# Design review: a nanobody against PTS sugar transporter subunit IIB

The target is PTS sugar transporter subunit IIB from Gammaproteobacteria, possibly a single domain of it: METRQLAVALLDALGGRHNLTRLRYCASRVRLALRDEALLDREKIARLGEIRALVAGAGGEHQLVLGPGKARPLYQQLVAAGGLERLVAEDR

The starting binder is a nanobody (VHH) of 117 residues: QLQLVESGGGLVQAGGSMRLSCAASGFIDIGEVGWHRQAPGKQRELVAKIWFGITSYDDSVKGRFTISRDNTKNTVYLQMNSLKVEDTAVYYCAASDMLETGLPPYWGQGTQVTVSS

A model of the two together, with the target as the first chain:
């Protein structure tokens, strides 16, 4: 699955673009927070082979574990496909 | 607006085959699409769903039914093989807006499938 398609599938599985309240990345992970946890579809995420794991972080954070070099491209596509520029500004 | 129109239903002999189509129109991007069915006196149940090429099936139809999507025609199909009398139902397609999860799904009007012995 191409990275843009993966980003769109993830937005659907995360409850839509309006359900994300924070979006960050590090070397191998995309880190996010959700407004409504009930909208998180863990089964859909588990079926995406590009996602190695979905793990809990501190403070209710969710972490999508990816391979090396995969987090930044996915982060960029999530911002673009979801129109999530508001979350980037908060990262100042 | 998204519109869903089912077609392909009718009367078929047990052991036969039938292909249902769900044609989508409008400006909404379709994410997950499912086929549901409702037999008389029963609740509507999910039969098959497709999401970015990933399919799943109810155990009662696994191995007999195949869901597929033709993105060039914005159409989802349900190929039904080895039909049984218990497959008799009204079949509905349902789809959600891909980026606006949490809204109710759109439903078609349904198409009748009748399997006779």
């Amino acid at each position: 699955m191409e990275t843009r398609q993966l980003a769109v599938a993830l937005l659907d599985a995360l409850g839509g673009r309006h359900n994300l309240t924070r979006l960050r990345y590090c070397a191998s992970r995309v880190r996010l927070a959700l407004r409504d946890e009930a909208l998180l579809d863990r089964e859909k995420i588990a079926r995406l082979g590009e996602i190695r794991a979905l793990v809990a972080g501190a403070g209710g954070e969710h972490q999508l574990v990816l391979g090396p070099g995969k987090a930044r491209p996915l982060y960029q596509q999530l911002v673009a496909a979801g129109g999530l520029e508001r979350l980037v500004a908060e990262d100042r | 607006q998204l519109q869903l129109v089912e077609s392909g239903g009718g009367l078929v002999q047990a052991g036969g085959s039938m292909r249902l189509s769900c044609a989508a129109s409008g400006f909404i991007d379709i994410g997950e699409v499912g086929w549901h069915r409702q037999a008389p006196g029963k609740q509507r149940e999910l039969v098959a769903k497709i999401w970015f090429g990933i399919t799943s099936y109810d155990d009662s139809v696994k191995g007999r039914f195949t869901i597929s999507r033709d993105n060039t025609k914005n159409t989802v199909y349900l190929q039904m093989n080895s039909l049984k009398v218990e497959d008799t139902a009204v079949y509905y397609c349902a789809a959600s807006d891909m980026l606006e999860t949490g809204l109710p799904p759109y439903w078609g009007q349904g198409t009748q499938v009748t399997v006779s012995s």

The site centres on two helical stretches of the target. One carries R4, V8, A9, L11, D12 and A13, mixing nonpolar side chains with two opposite charges. The other presents the charged E43, K44 and R47. Target loop residues M1, G15, G16 and L48 and helical R17 and A81 complete the surface.

All structures here are computed, and the effect of each substitution is inferred from a prediction of the interface, not measured. Numbering is sequential along each chain and follows no antibody scheme. Each trial modifies the incumbent, the best design so far. The first incumbent is the starting nanobody, which has no reliable modelled position on the target.

## CDR2 and its neighbouring loops

Trial 1 makes T55D in CDR2, and predicted binding is essentially unchanged. The nanobody lacks a dependable pose with either threonine or aspartate, so there are no contacts to interpret. The starting design remains the incumbent.

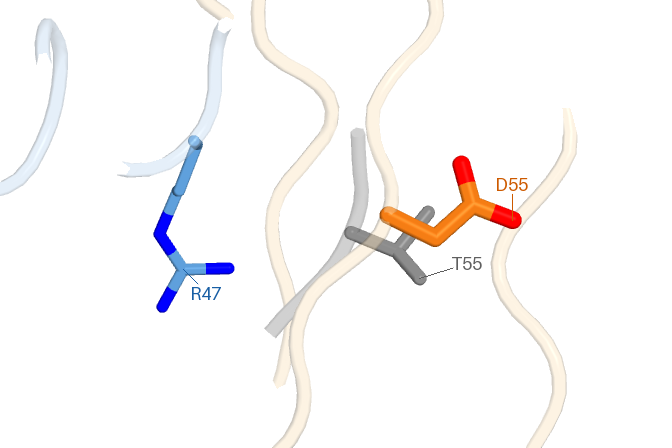
T55D beside target R47, with the old side chain in gray, the new one in orange and target residues in blue. Dashes in these pictures mark polar contacts in a single prediction; some don't hold up in repeat predictions, and the text doesn't count them.

Trial 2, E32Y+W51F+M98N, scores below the incumbent. It removes a charge from CDR1, shrinks an aromatic ring in CDR2 and makes a CDR3 side chain polar. Neither design docks convincingly, so the loss has no structural explanation and cannot be assigned to one substitution.

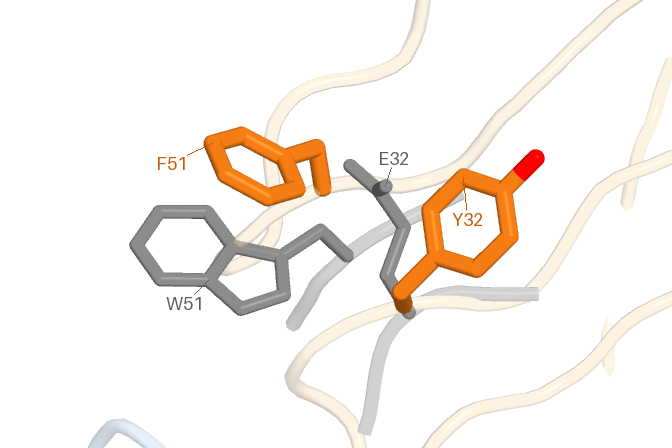
W51F and E32Y, with the old binder laid onto the new pose and no target residue near enough to draw.

In trial 3, the CDR2 substitution I54L is predicted to boost binding. The nanobody now takes a defined position, with L54 resting against target E43 and R47. Leucine has the same size as isoleucine but branches farther from the backbone, which may fit better against the hydrocarbon stems of these charged residues. I54L is carried forward.

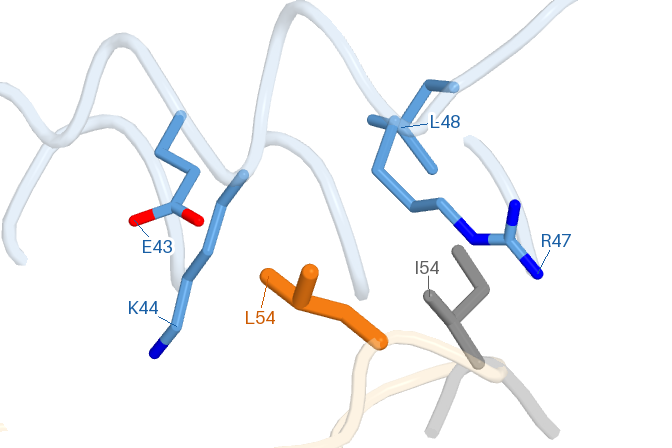
I54L among target E43, K44, R47 and L48.

## The surface around target R4, D12 and K44

Trial 4 shortens a CDR1 acid with E32D, and predicted affinity decreases. Binder E32 only grazes target D12 and K44, yet the aspartate variant has no reliable pose. A shorter reach toward the lysine could matter, but such faint contacts explain little. E32 stays.

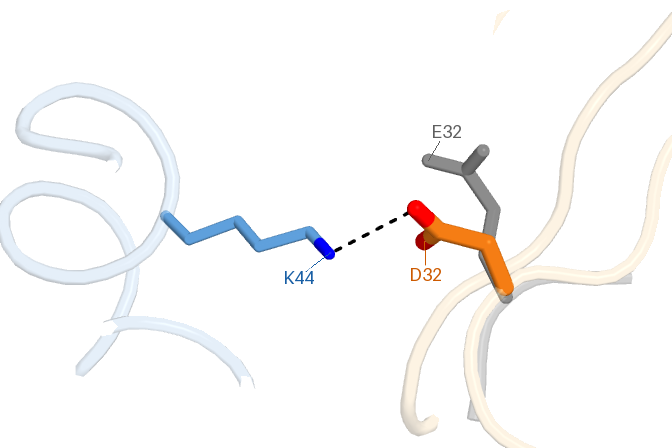
E32D near target K44.

With W51N in trial 5, predicted binding is sharply reduced. This CDR2 tryptophan lies against target A9, D12, A13, K44 and L48 and hydrogen-bonds to D12, spanning both helical stretches. Asparagine can donate a hydrogen bond but cannot cover that surface, which probably explains why the variant no longer settles on the target.

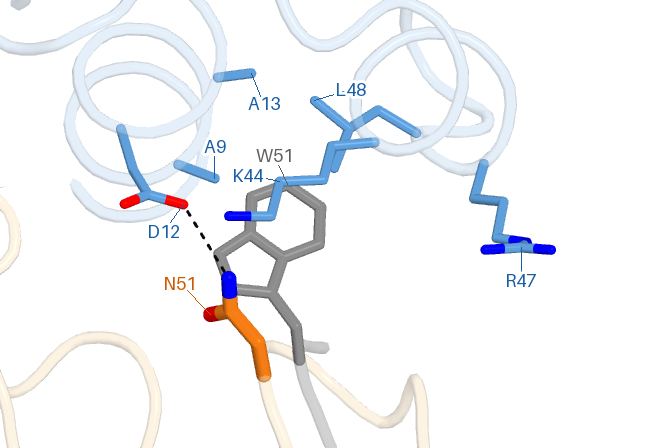
W51N surrounded by target A9, D12, A13, K44, R47 and L48.

Trial 6 introduces D29F in CDR1 and underperforms in silico. Binder D29 forms a salt bridge with target R4 and sits against V8. Phenylalanine could in principle suit the valine, but it gives up the charge pair, and the pose becomes uncertain. The salt bridge seems worth more than added nonpolar surface.

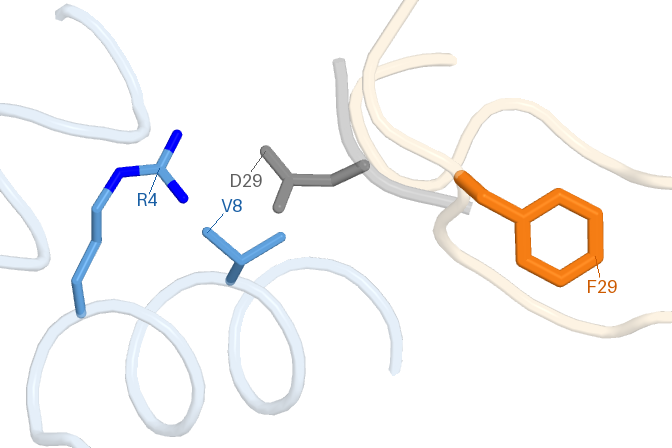
D29F near target R4 and V8, with the variant laid onto the earlier pose.

Trial 7, T101E in CDR3, is predicted to diminish binding greatly. Binder T101 hydrogen-bonds to target D12 and lies against G15, whereas the variant cannot be placed reliably. Glutamate replaces a hydrogen-bond donor with a negative charge, so repulsion from D12 is a likely cause. The I54L design remains the incumbent.

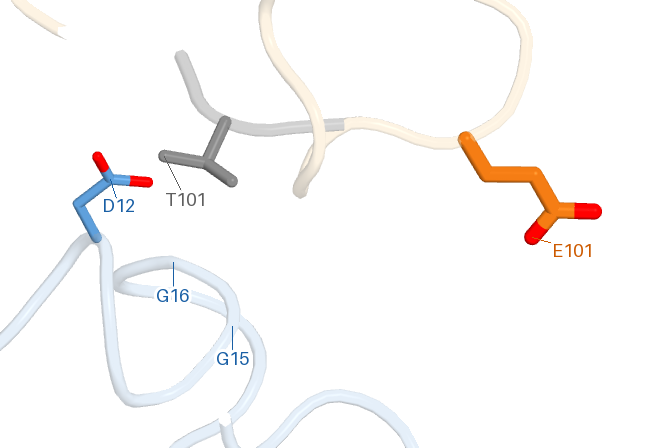
T101E near target D12, G15 and G16, with the variant superimposed on the earlier pose.

Trial 8 combines F52L+L99K+T101R, and predicted affinity increases markedly. In CDR2, F52 contacts target M1 and A9, while its replacement L52 makes a backbone hydrogen bond to R47. In CDR3, position 99 only skims target V8, R17 and A81 as either leucine or lysine. Binder R101 keeps the threonine's contact with target G15, lies against D12 in a salt bridge, and hydrogen-bonds to the backbones of D12 and L39, although it also approaches the like charge of K44.

Elsewhere, binder M98 gains contact with target A9, while W51 loses target A13 and L54 loses target R47. The arginine's polar network is a plausible contributor, but the trial does not separate it from the other changes. All three substitutions are carried forward.

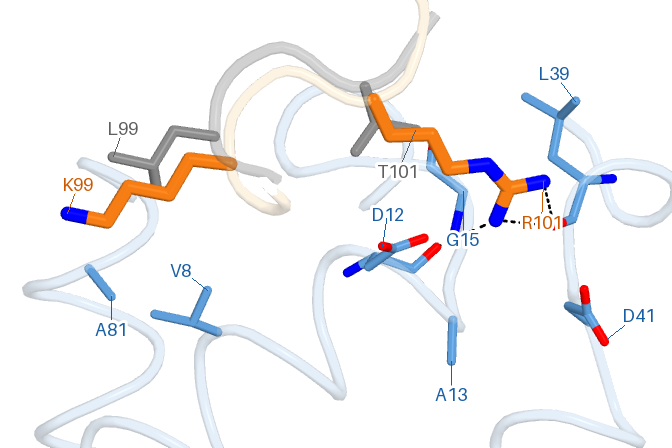
T101R and L99K with target V8, D12, A13, G15, L39, D41 and A81.

Trial 9, E32Y+M98K+R101N, scores far below this new incumbent. Before the change, binder E32 forms a salt bridge with target K44, M98 covers target V8, A9 and D12, and R101 pairs with target D12. Afterward no dependable pose remains. Removing two charge pairs and putting a lysine on a partly nonpolar patch could each contribute.

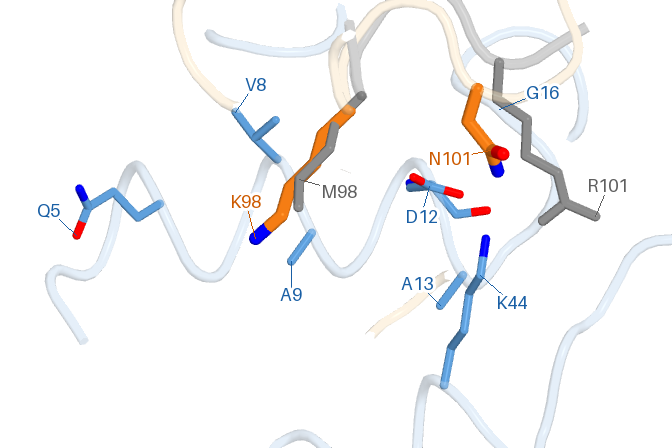
R101N and M98K laid onto the earlier pose, near target Q5, V8, A9, D12, A13, G16 and K44.

In trial 10, G31P+L54A+K99N causes a steep decrease in predicted affinity. Binder G31 in CDR1 only brushes target D12 and K99 is similarly peripheral, while L54 leans on target E43 and K44. The variant has no well-defined placement. Proline may distort CDR1 and alanine may leave a gap against the helix, but the effects are not separable.

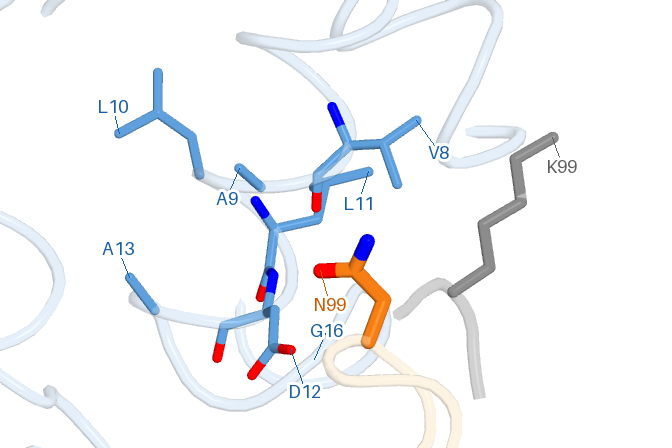
K99N laid onto the earlier pose, with target V8 through A13 and G16.

Trial 11 applies E32D+G53E+R101E, and predicted binding is heavily reduced. In the incumbent, binder E32 pairs with target K44, the backbone of G53 in CDR2 hydrogen-bonds to target R47, and R101 pairs with target D12. The variant's position is unresolved. An acid facing D12 is a reasonable suspect given trial 7, though the other two substitutions may add to the loss.

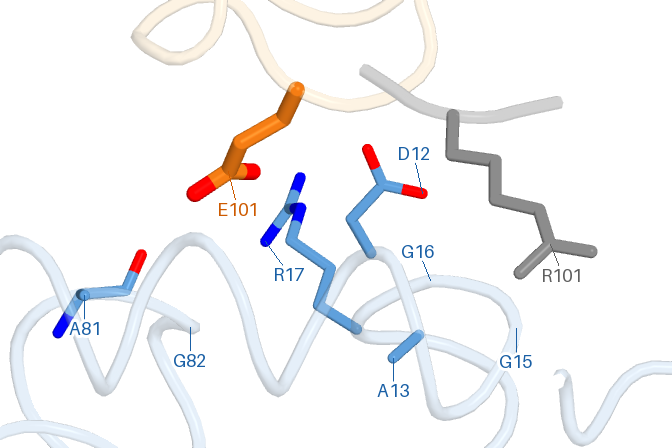
R101E laid onto the earlier pose, near target D12, A13, G15, G16, R17, A81 and G82.

## CDR1 and CDR3 along the target's first helix

Trial 12 makes D29W and underperforms by a wide margin in silico. The aspartate's salt bridge to target R4 and contact with V8 give way to an uncertain pose. Two aromatic residues have now each failed alone here, which suggests that the position needs charge complementarity, a compact side chain or both.

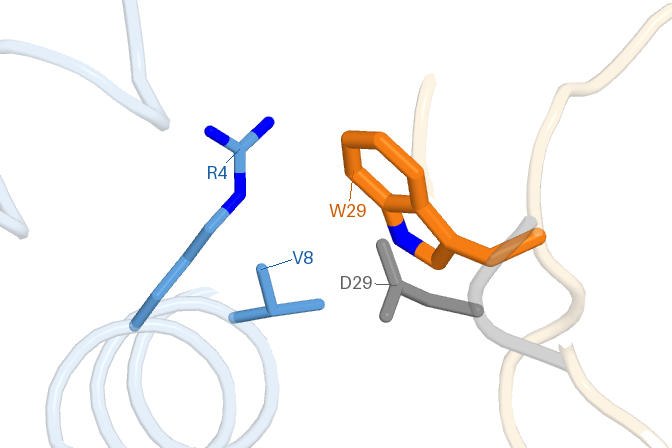
D29W beside target R4 and V8.

In trial 13, K99L restores the starting residue, and predicted binding is improved. Where lysine only skims target V8, R17 and A81, leucine sits firmly against V8, a natural partner for an aliphatic side chain. Removing a positive charge near target R17 may also help. Binder R101 gains contact with target G16 and loses its close packing against D12, though their salt bridge persists.

The gain in trial 8 therefore appears to come from F52L, T101R or both, in spite of L99K. The incumbent now differs from the start by F52L+I54L+T101R.

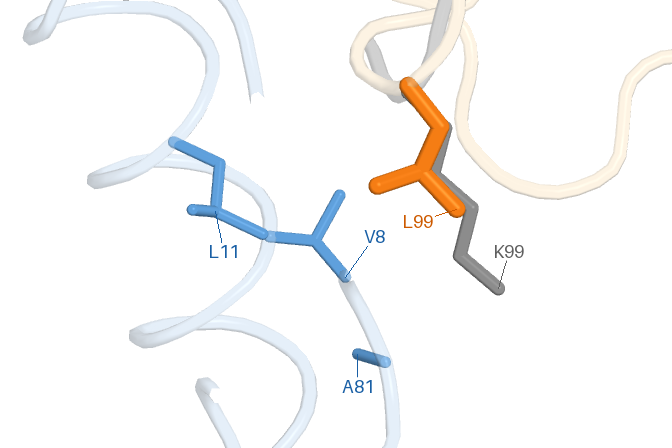
K99L with target V8, L11 and A81.

Trial 14, G31K, is predicted to diminish binding severely. The glycine makes only marginal contact with target D12, and although a lysine might be expected to pair with that acid, the variant finds no clear pose. The contacts do not account for this. CDR1 may need glycine's small size or backbone freedom, which would also fit the proline-containing variant in trial 10.

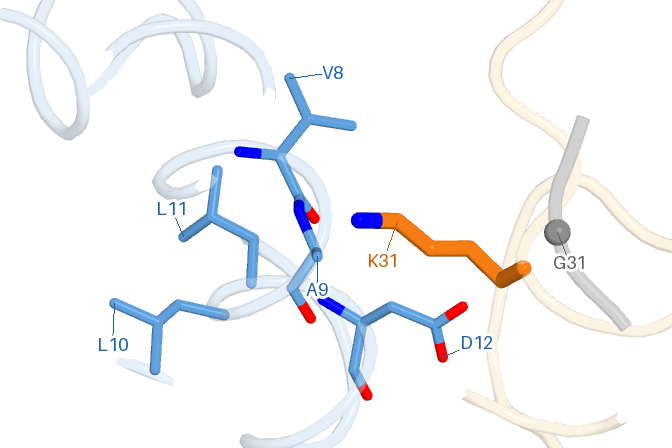
G31K superimposed on the earlier pose, beside target V8 through D12.

## The target R47 edge and the adjoining centre

Trial 15 swaps isomers with L52I and scores well below the incumbent. Binder L52 makes a backbone hydrogen bond to target R47, whereas I52 only grazes target M1, A9 and L48, and binder G53 supplies a backbone bond to R47 instead. Binder W51 loses contact with target R47, and R101 loses its bond to the target L39 backbone while moving away from K44. Branching next to the backbone may shift CDR2 enough to disturb the wider interface. L52 stays.

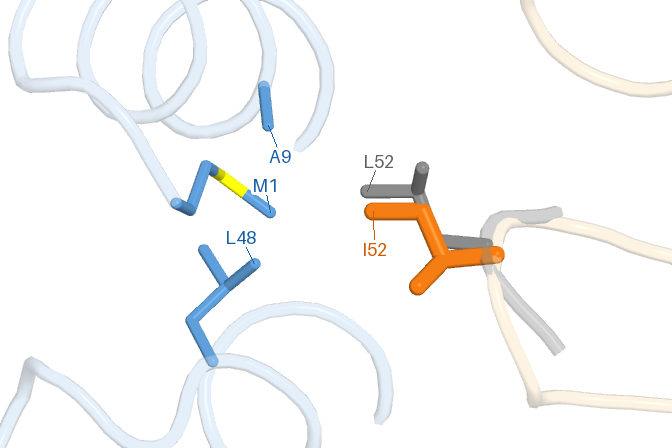
L52I near target M1, A9 and L48.

For trial 16, D29R+L52W+L54H, predicted affinity decreases substantially. Binder R29 has no stable target contact, so the salt bridge to R4 is gone. W52 trades the backbone bond to target R47 for contacts with M1, Q5, V8 and A9, and binder H54 lies against target R47 instead of E43 and K44.

Binder L99 also reaches target L11 and E100 hydrogen-bonds to target H18, but W51 loses packing against target D12 and R47, and M98 loses target A9. The new contacts apparently do not make up for the lost charge pair and looser centre, though no single substitution can be blamed.

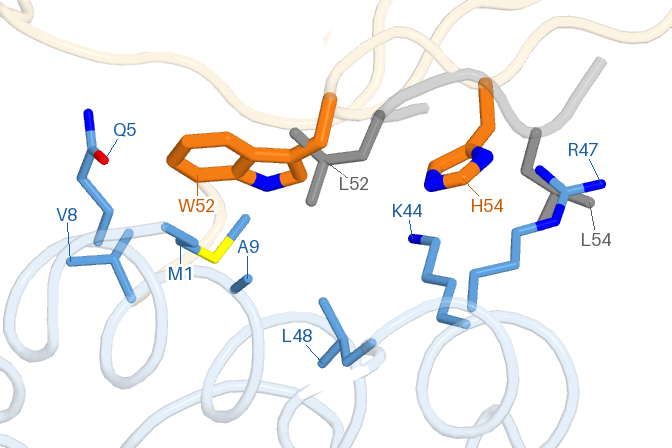
L52W and L54H with target M1, Q5, V8, A9, K44, R47 and L48.

Trial 17, E32D+G53D+R101T, outperforms the incumbent in silico. Binder G53 hardly reaches target R47, but D53 forms a salt bridge with it. Binder D32 keeps the salt bridge to target K44, although it sits near the like charge of D12. T101 gives up the arginine's larger network and its closeness to target K44, while hydrogen-bonding to D12 and still touching G15 and G16. Binder W51 loses packing against target D12, and L52 loses its backbone bond to target R47.

The new charge pair is an attractive explanation, particularly as E32D alone is unfavourable in trial 4. That trial has a different background, however, and G53D is not tested alone. All three substitutions are carried forward.

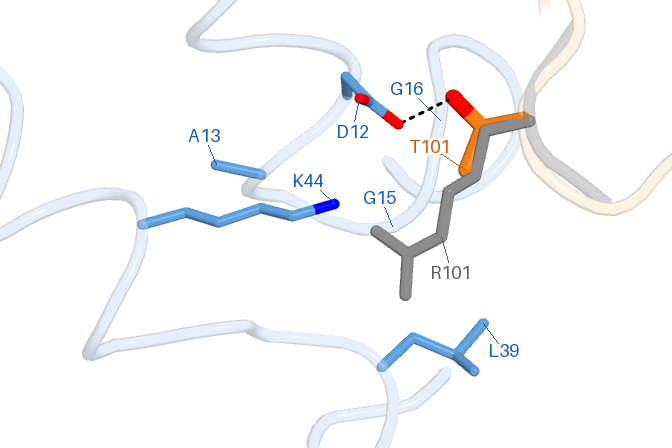
R101T with target D12, A13, G15, G16, L39 and K44.

In trial 18, D29E+D32R+L99M leaves predicted binding greatly reduced. The incumbent pairs D29 with target R4 and D32 with target K44, and rests L99 on target V8. The variant has no trustworthy pose. Charge reversal opposite K44 is the most drastic change and may be repulsive, but the two milder substitutions cannot be cleared.

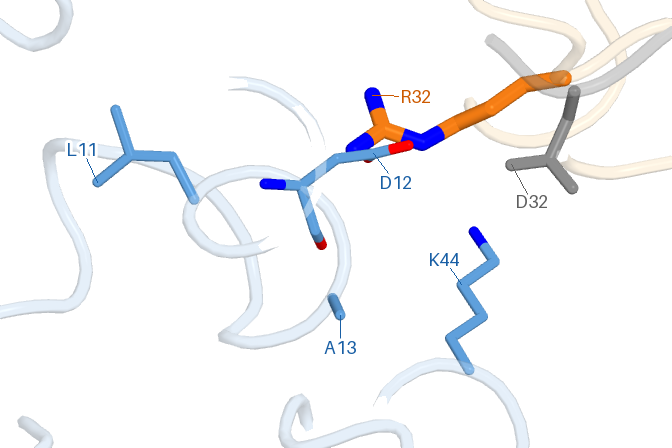
D32R laid onto the earlier pose, near target L11, D12, A13 and K44.

Trial 19, W51E+M98N+L99M, scores far below the incumbent. Binder W51 covers target A9, K44 and L48 and hydrogen-bonds to D12, while M98 lies on target V8, A9 and D12, and L99 on V8. The variant no longer docks in a defined way. It strips away nonpolar surface and may put an acid beside target D12. Trial 5 suggests that losing the tryptophan could be enough, but the individual costs are unknown.

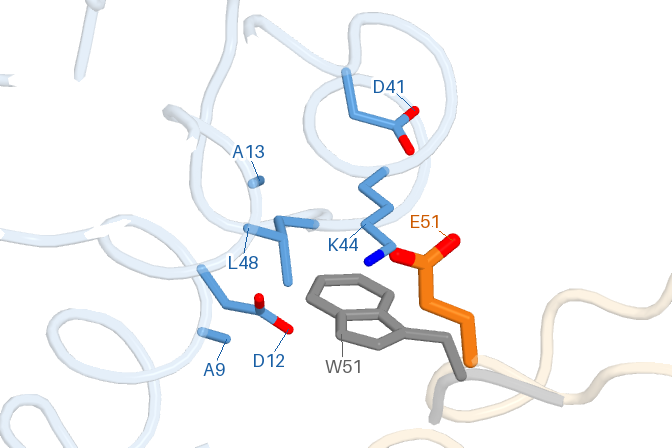
W51E laid onto the earlier pose, among target A9, D12, A13, D41, K44 and L48.

## The interface as a whole

The best design overall comes from trial 17 and differs from the start by E32D+F52L+G53D+I54L. It scores far above the starting nanobody, and its interface is predicted with confidence.

Its sequence is: QLQLVESGGGLVQAGGSMRLSCAASGFIDIGDVGWHRQAPGKQRELVAKIWLDLTSYDDSVKGRFTISRDNTKNTVYLQMNSLKVEDTAVYYCAASDMLETGLPPYWGQGTQVTVSS

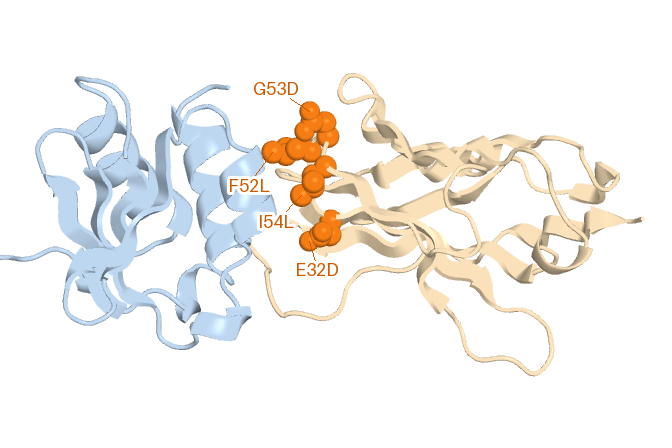
The whole final complex, with the target in pale blue, the binder in pale orange and side chains that differ from the start as orange spheres.

The predictions favor a nonpolar centre flanked by acids that meet the target's basic residues. At the centre, binder position 51 calls for tryptophan, whose broad ring covers target A9, K44 and L48 while donating a hydrogen bond to D12. Binder M98 and L99 supply nonpolar side chains around target V8, and leucine is preferred to lysine at 99. Around them, binder D29, D32 and D53 pair with target R4, K44 and R47, respectively. Support for an acid is most direct at 29. The preferred length at 32 may depend on context, and the evidence at 53 comes only from combined substitutions.

Binder position 101 is best served by a hydrogen-bond donor to target D12, with threonine and arginine both appearing in improved designs. The predictions also favor leucine over isoleucine at 52 and 54, and keeping glycine at 31. They argue against glutamate at 101, aromatic residues at 29 and small or acidic replacements for W51, and, less certainly, against polar residues at 98 or giving up the acid at 32.